# Nanobody mutations against a Clostridia WYL domain-containing protein

The target is a WYL domain-containing protein from Clostridia, possibly a single domain of it: MTGRKFEVAADFSLEDYLQNSLGIERGPQVYEVIIRFHRDQARWIKERQWHPGQVMEELPDGGLVLKMHLSGLQEVKRWVLSFGSRAEVLAPPELRREVAREAKELAALYDHI

The starting nanobody, numbered sequentially along its chain, is: EVQLVESGGGLVQPGGSLRLSCAASGFTFSSYGMAWFRQAPGKEREGVSGIILSSGSTYYADSVKGRFTISSDNAKNTVYLQMNSLRPEDTAVYYCARLVAETTIELEEYLFAYWGKGTLVTVSS

This is the structural model for those sequences.
């Protein structure tokens, strides 16, 4: 029996877990990711550390800009989409286009309701 | 608090020149990009010119290349738009704007979150 497994678990942090989820995916280069959050979402985002080295700026309309450097885009794409229309990808252009395509396809599923 | 104050607008004849100024305060000036946008009556606001203050890189809409020059005086926290060879279609309210974060600048409105109140430029004989 080894107590080492329990000692490793003592380092767990919810904020570290969320941070690792956003940066788990590997890419050939570091991506500069910039997201604008609507005022209704801004406080929740502002109160947490999502990634080491993140930068935040409050906007005049009460919204929030979050800047991070991530190793991949798949996790952050899912994360941004979870906020619906309260989050907008500003950079990189490839992530913005992917989110826009997903949103358009999602809207089409509900057009007849 | 970020503030952007435009000045230098006015009435000018076709072929004339104006220089617009945008005095900026409330942020570390050299850490951001700045741009000029314009909105003619009944039209969407469109990008005119931009500058990344940290690198000095400049950007121009095709409709103004060769006629307009963007520049900055970092000691005065001021961005300028020198407008030469003005045409009636340049008539618009001109707005100064600051980029939401340091990034590659495109003259797309969604990249800018801070705006001045605008200065009117009228090109008419």
């Amino acid at each position: 029996m080894t107590g080492r497994k329990f000692e490793v678990a003592a380092d767990f942090s919810l904020e570290d877990y969320l941070q690792n989820s956003l940066g788990i995916e590997r890419g050939p280069q570091v991506y500069e990711v910039i997201i604008r959050f609507h005022r209704d979402q801004a406080r929740w985002i502002k109160e947490r550390q999502w990634h080491p080295g993140q930068v935040m700026e409050e906007l005049p309309d009460g919204g929030l800009v979050l800047k991070m450097h991530l190793s991949g885009l798949q996790e952050v794409k899912r994360w941004v989409l979870s906020f619906g229309s309260r989050a907008e990808v500003l950079a990189p252009p490839e992530l913005r286009r992917e989110v826009a395509r997903e949103a358009k396809e999602l809207a089409a599923l509900y057009d007849h309701i | 608090e970020v503030q952007l104050v435009e000045s230098g607008g006015g009435l000018v004849q076709p072929g004339g020149s104006l220089r617009l100024s945008c005095a900026a305060s409330g942020f570390t000036f050299s850490s951001y990009g700045m741009a000029w946008f314009r909105q003619a009556p009944g039209k969407e606001r469109e990008g005119v010119s931009g500058i990344i203050l940290s690198s000095g890189s400049t950007y121009y809409a095709d409709s103004v290349k060769g006629r307009f020059t963007i520049s900055s005086d970092n000691a005065k926290n001021t961005v300028y738009l020198q407008m030469n060879s003005l045409r009636p279609e340049d008539t618009a309210v001109y707005y100064c704007a600051r980029l939401v974060a340091e990034t590659t600048i495109e003259l797309e409105e969604y990249l800018f979150a801070y705006w001045g109140k605008g200065t009117l430029v009228t090109v008419s004989s």

All structures and binding outcomes are predictions drawn from modeled interfaces, not measurements.

## Arg98Tyr and Tyr110Phe

With Arg98Tyr and Tyr110Phe in its CDR3 loop, the nanobody ranks lower than the starting design. Originally, Arg98 forms a salt bridge with target Glu57, while Tyr110 rests against target Leu90 and Arg96 and makes a backbone hydrogen bond to target Arg36. The mutant cannot be placed reliably on the target. Losing the charge pair is a plausible cause, but the effects of the two mutations are not separated.

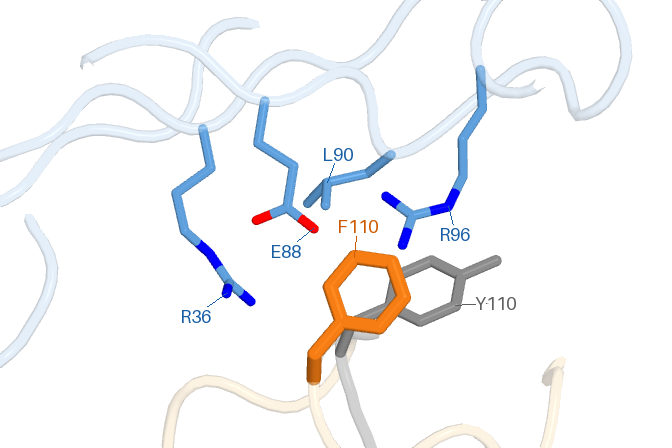
Tyr110Phe is overlaid on the starting pose, with the old side chain gray, the new one orange and target Arg36, Glu88, Leu90 and Arg96 blue. Throughout, dashed lines are the polar contacts of just the one model drawn; the text goes by what most predictions agree on, which may be fewer bonds.

## Met34Leu, Ala101Asn and Ile105Phe

Combining Met34Leu in CDR1 with Ala101Asn and Ile105Phe in CDR3 gives a far poorer predicted binder than the starting design, which remains the current lead. Of the replaced residues, only Ala101 has a steady partner, target Ile34. The new binding arrangement is uncertain, so contacts cannot identify the harmful mutation.

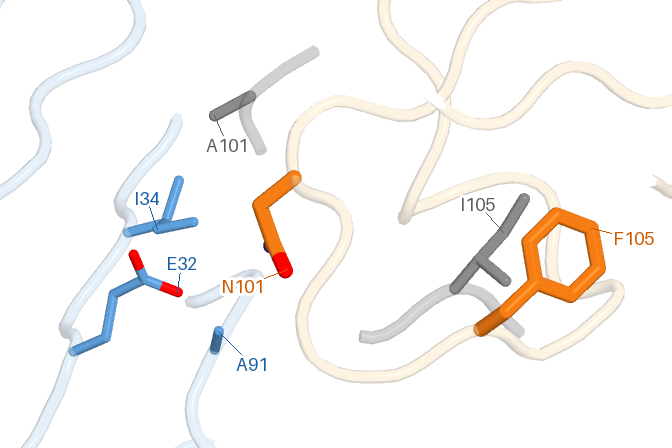
Ala101Asn and Ile105Phe are shown with target Glu32, Ile34 and Ala91.

## Ala101Asn and Glu102Tyr

The CDR3 pair Ala101Asn and Glu102Tyr outperforms the starting design in silico and becomes the current lead. Position 101 leaves target Ile34 to pack against and hydrogen-bond with target Lys67, previously held by a backbone hydrogen bond from Glu102. Tyr102 lies across target Glu32, Ile34 and Ala91.

Binder Val100 takes over from Thr103 in touching target Ile34, Thr103 engages target Glu32 more fully, and binder Tyr32 loses its hydrogen bond to target Glu57. An aromatic ring probably suits this partly nonpolar, partly acidic patch better than a carboxylate, although the gain belongs to the pair.

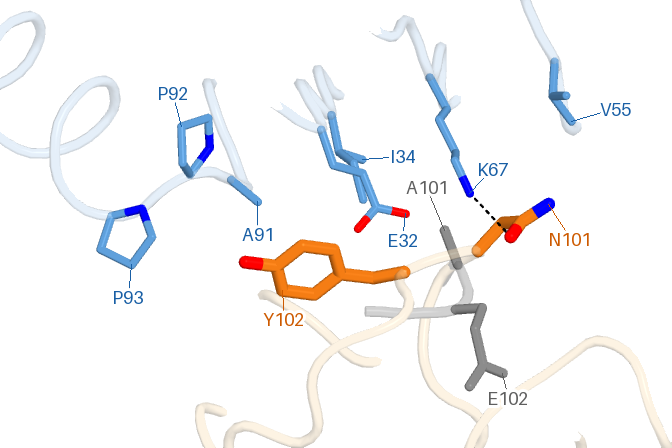
Ala101Asn and Glu102Tyr appear with target Glu32, Ile34, Lys67 and Ala91.

## Arg98Tyr and Tyr102Phe

Introducing Arg98Tyr and Tyr102Phe produces a design that ranks far lower than the current lead. The mutations remove the charge that pairs with target Glu57 and the hydroxyl of the ring covering target Glu32, Ile34 and Ala91. No dependable model of the complex emerges, and either loss could contribute.

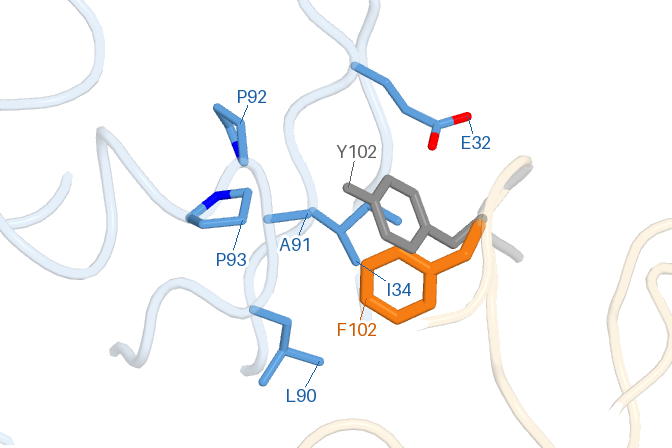
Tyr102Phe is drawn beside target Glu32, Ile34, Leu90 and Ala91.

## Arg98Lys and Tyr102Phe

The design carrying Arg98Lys and Tyr102Phe is a far poorer predicted binder than the current lead. Lysine could in principle preserve the salt bridge to target Glu57, yet the nanobody's placement is again unresolved. Arginine's longer reach and flat guanidinium group may matter beyond its charge, but the accompanying Tyr102Phe prevents a firm conclusion.

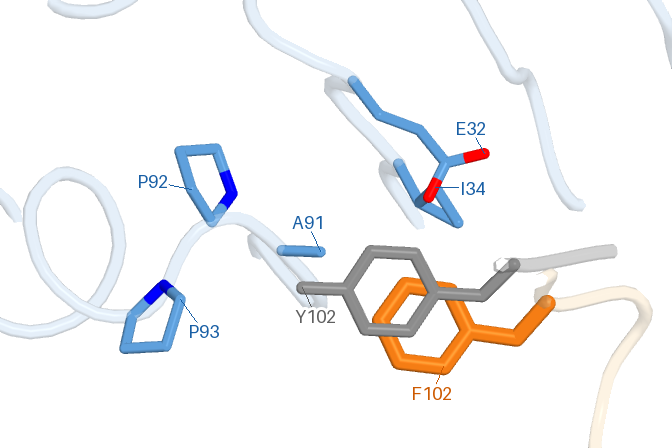
Tyr102Phe is shown near target Glu32, Ile34, Ala91, Pro92 and Pro93.

## Leu111Met and Tyr114Ile

Leu111Met and Tyr114Ile, late in CDR3, together underperform the current lead in silico. Methionine preserves leucine's contact with target Leu90. Tyr114, however, spans target Glu57, Leu59 and Pro60 and hydrogen-bonds to Glu57 and the Glu58 backbone, whereas isoleucine reaches only Pro60. Binder Ala113 picks up target Leu59, and Thr103 loses some contact with target Glu32. The smaller footprint at 114 is a likely contributor.

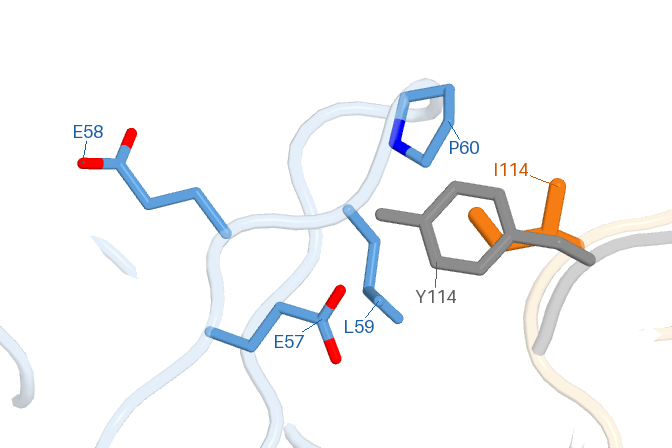
Tyr114Ile appears alongside target Glu57, Glu58, Leu59 and Pro60.

## Tyr102Gly

On its own, Tyr102Gly ranks far lower than the current lead. Glycine has no side chain to replace the ring against target Glu32, Ile34 and Ala91, and the design has no trustworthy bound pose. This single mutation shows that the position matters to the prediction, probably through packing, though added loop flexibility may also play a part.

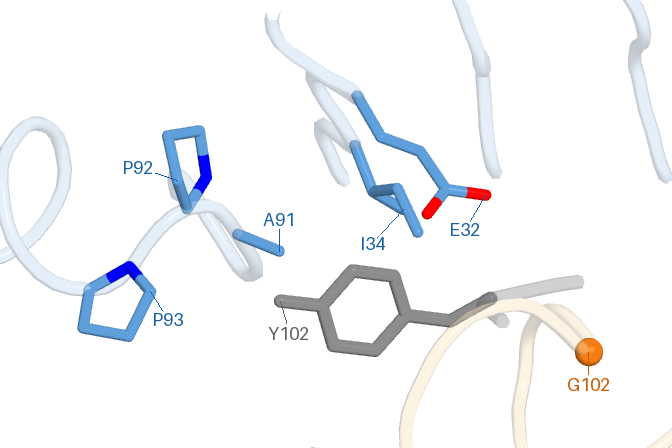
Tyr102Gly is superimposed on the earlier pose, with target Glu32, Ile34 and Ala91.

## Tyr32Phe and Ile52Ser

Tyr32Phe in CDR1 and Ile52Ser in CDR2 yield a better predicted binder, and both are carried forward. Binder residue 32 only grazes target Glu57 with either ring, and residue 52 has no stable partner before or after. Elsewhere, binder Val100 loses contact with target Ile34. These contacts do not explain the improvement.

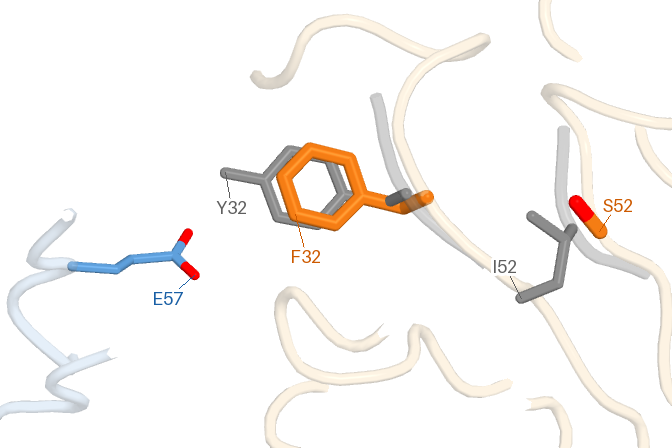
Tyr32Phe and Ile52Ser are displayed with target Glu57.

## Tyr114Phe

The single mutation Tyr114Phe ranks higher and gives the new lead. Hydrogen bonds to target Glu57 and the Glu58 backbone disappear, but the ring stays against target Glu57 and Pro60 and now also meets Leu59, as does binder Ala113. The site appears to reward ring packing more than polar bonding, perhaps because hydrogen bonds at a protein surface must compete with water.

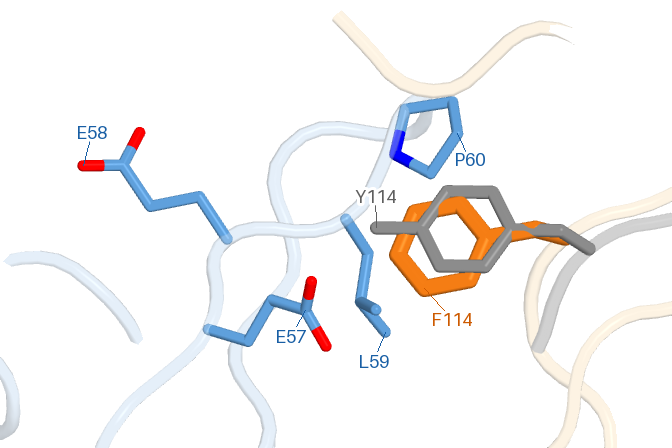
Tyr114Phe is shown against target Glu57, Glu58, Leu59 and Pro60.

## Phe32Trp and Tyr110Pro

With Phe32Trp and Tyr110Pro, the design underperforms the current lead in silico by a wide margin. Tryptophan adds bulk where binder Phe32 merely brushes target Glu57. Proline removes the ring lying on target Leu90 and Arg96 and constrains a backbone that hydrogen-bonds to target Arg36. Distortion of CDR3 is plausible, but the modeled complex is too uncertain to confirm it.

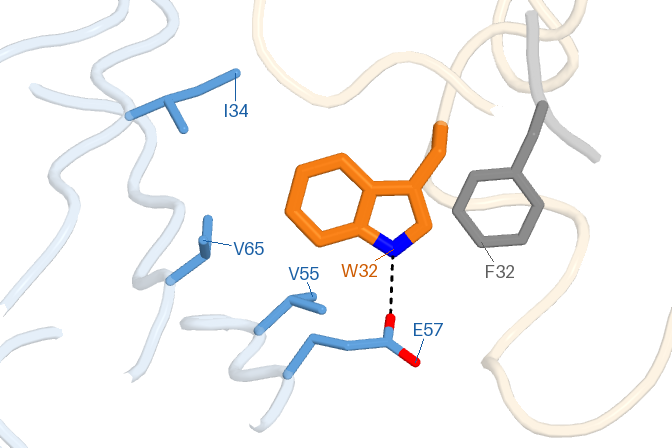
Phe32Trp is drawn with target Ile34, Val55, Glu57 and Val65.

## Leu99Gln, Glu106Ser and Ala113Tyr

Three CDR3 mutations, Leu99Gln, Glu106Ser and Ala113Tyr, make a better predicted binder that takes over as the current lead. Position 99 has no lasting target contact in either form, and position 106 gives up a marginal one with target Pro93. Tyr113 keeps alanine's contact with target Leu59 while adding packing and a hydrogen bond to target Arg36. Aromatic rings often sit well against arginine, so Tyr113 is the most visible explanation, although it is not tested alone.

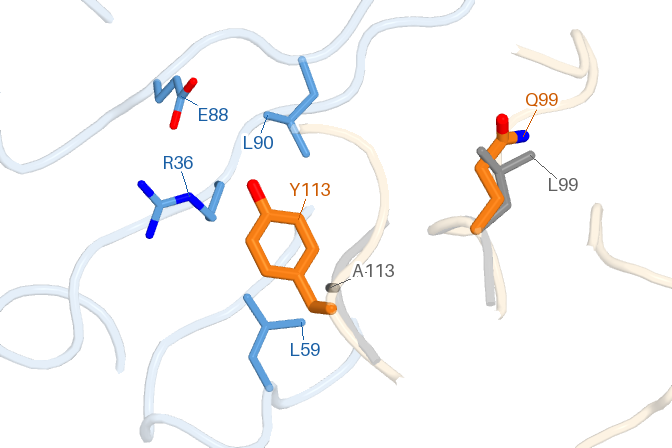
Ala113Tyr and Leu99Gln appear with target Arg36, Leu59, Glu88 and Leu90.

## Tyr102Phe and Tyr113Arg

The combination of Tyr102Phe and Tyr113Arg ranks lower than the current lead. Phe102 retains tyrosine's packing partners, and binder Val100 regains target Ile34. Arg113 still lies against target Arg36 and Leu59 and forms a salt bridge with target Glu88, but it loses the hydrogen bond to Arg36 and brings a like charge close to it. That repulsion may outweigh the new bridge, though a cost from Tyr102Phe cannot be excluded.

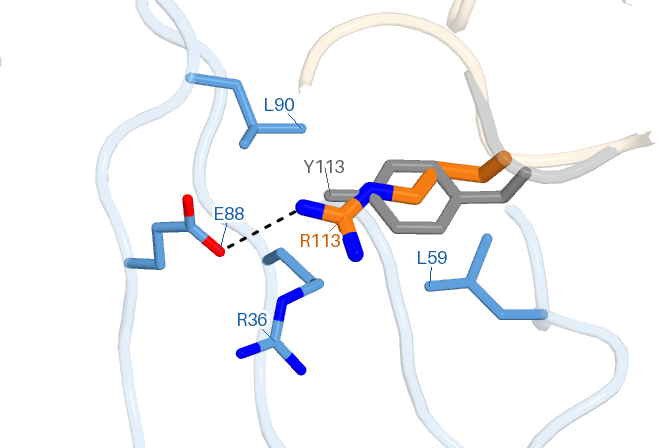
Tyr113Arg is shown among target Arg36, Leu59, Glu88 and Leu90.

## Tyr102Glu and Phe114Tyr

Restoring two starting residues through Tyr102Glu and Phe114Tyr gives a far poorer predicted binder than the current lead. Glu102 loses the ring's packing and only skims target Glu32, a like charge, while binder Thr103 loses its backbone hydrogen bond to that residue. Tyr114 recovers its hydrogen bonds to target Glu57 and Glu58 but releases target Leu59. Given the earlier single mutations at these positions, both reversions probably contribute.

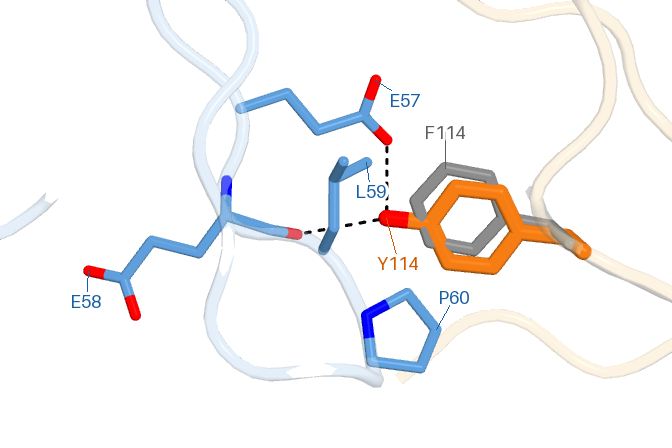
Phe114Tyr is pictured beside target Glu57, Glu58, Leu59 and Pro60.

## Phe32Arg and Tyr113Ile

A design with Phe32Arg and Tyr113Ile underperforms the current lead in silico. Binder Arg32 turns a glancing contact with target Glu57 into a salt bridge, and Val100 again touches target Ile34. Ile113 maintains packing with target Arg36 and Leu59 but cannot supply tyrosine's hydrogen bond. Either that loss outweighs the added bridge, or arginine carries its own cost, possibly by competing with binder Arg98 for the same partner.

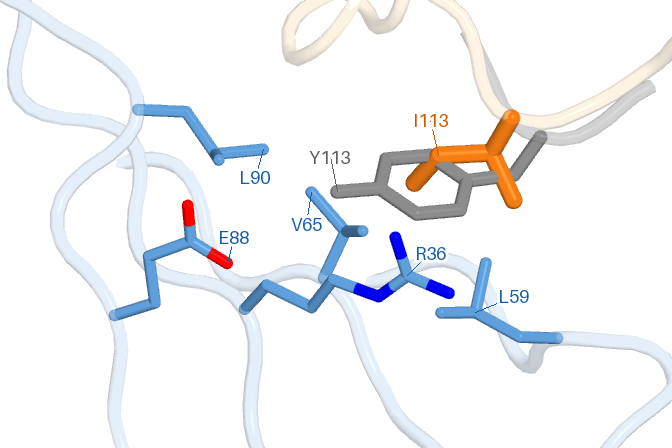
Tyr113Ile is drawn with target Arg36, Leu59, Val65, Glu88 and Leu90.

## Thr103Ser

Thr103Ser in CDR3 ranks about level with the current lead, which is retained. Serine reproduces threonine's side-chain and backbone hydrogen bonds to target Glu32, suggesting that the extra methyl group contributes little.

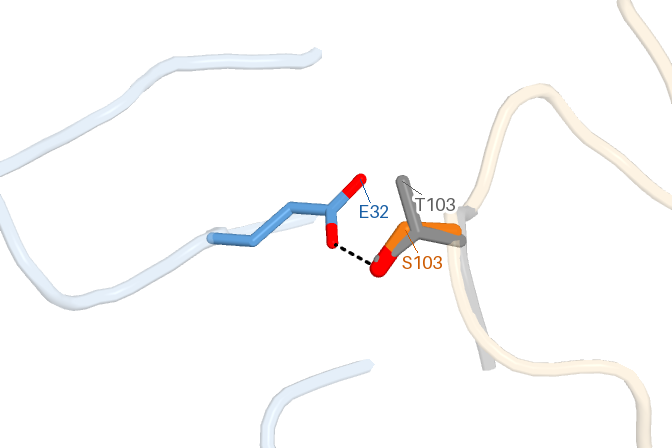
Thr103Ser is shown next to target Glu32.

## Tyr102Ser and Phe114Met

Together, Tyr102Ser and Phe114Met rank far lower than the current lead. Met114 touches the same target residues as phenylalanine, but Ser102 keeps none of the ring's contacts. Binder Asn101 switches from target Lys67 to Glu32, Val100 moves from target Val65 to Ile34, and Tyr113 gains a hydrogen bond to target Glu57. The vacated patch at 102 is the likelier cause, consistent with the glycine result, though methionine may add to the loss.

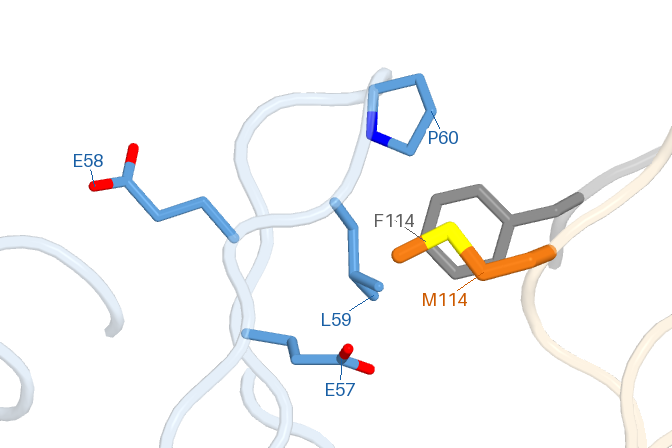
Phe114Met appears with target Glu57, Glu58, Leu59 and Pro60.

## The final design and what the target favors

The best design carries Tyr32Phe, Ile52Ser, Leu99Gln, Ala101Asn, Glu102Tyr, Glu106Ser, Ala113Tyr and Tyr114Phe. It is a far better predicted binder than the starting nanobody, and its interface is modeled with confidence.

Its sequence is: EVQLVESGGGLVQPGGSLRLSCAASGFTFSSFGMAWFRQAPGKEREGVSGISLSSGSTYYADSVKGRFTISSDNAKNTVYLQMNSLRPEDTAVYYCARQVNYTTISLEEYLFYFWGKGTLVTVSS

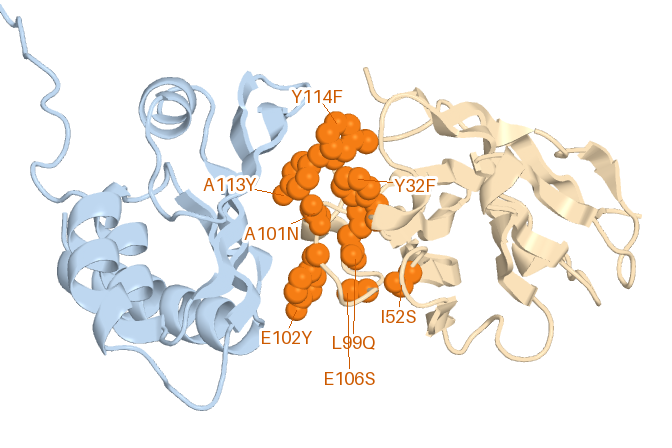
The final complex shows the target in pale blue and the nanobody in pale orange, with side chains that differ from the start as orange spheres.

The predictions favor an interface carried by CDR3, with aromatic side chains laid over the target's strands. They prefer tyrosine at binder position 102 against target Glu32, Ile34 and Ala91, tyrosine at 113 against target Arg36 and Leu59, and phenylalanine at 114 against target Glu57, Leu59 and Pro60. Single mutations support the choices at 102 and 114, while the case for 113 rests on combined changes. Binder Val100, Tyr110 and Leu111 supply nonpolar packing around target Leu90.

The favored polar partners are arginine at 98 for target Glu57, asparagine at 101 for target Lys67, and threonine or serine at 103 for target Glu32.

The predictions argue against small or acidic residues at binder position 102 and a ring hydroxyl at 114. Less certainly, because the mutations come in pairs, they disfavor replacing Arg98, placing proline at 110, bringing positive charge beside target Arg36, and giving up the rings at 113 or 114. An added salt bridge or hydrogen bond does not guarantee a better predicted binder against this target.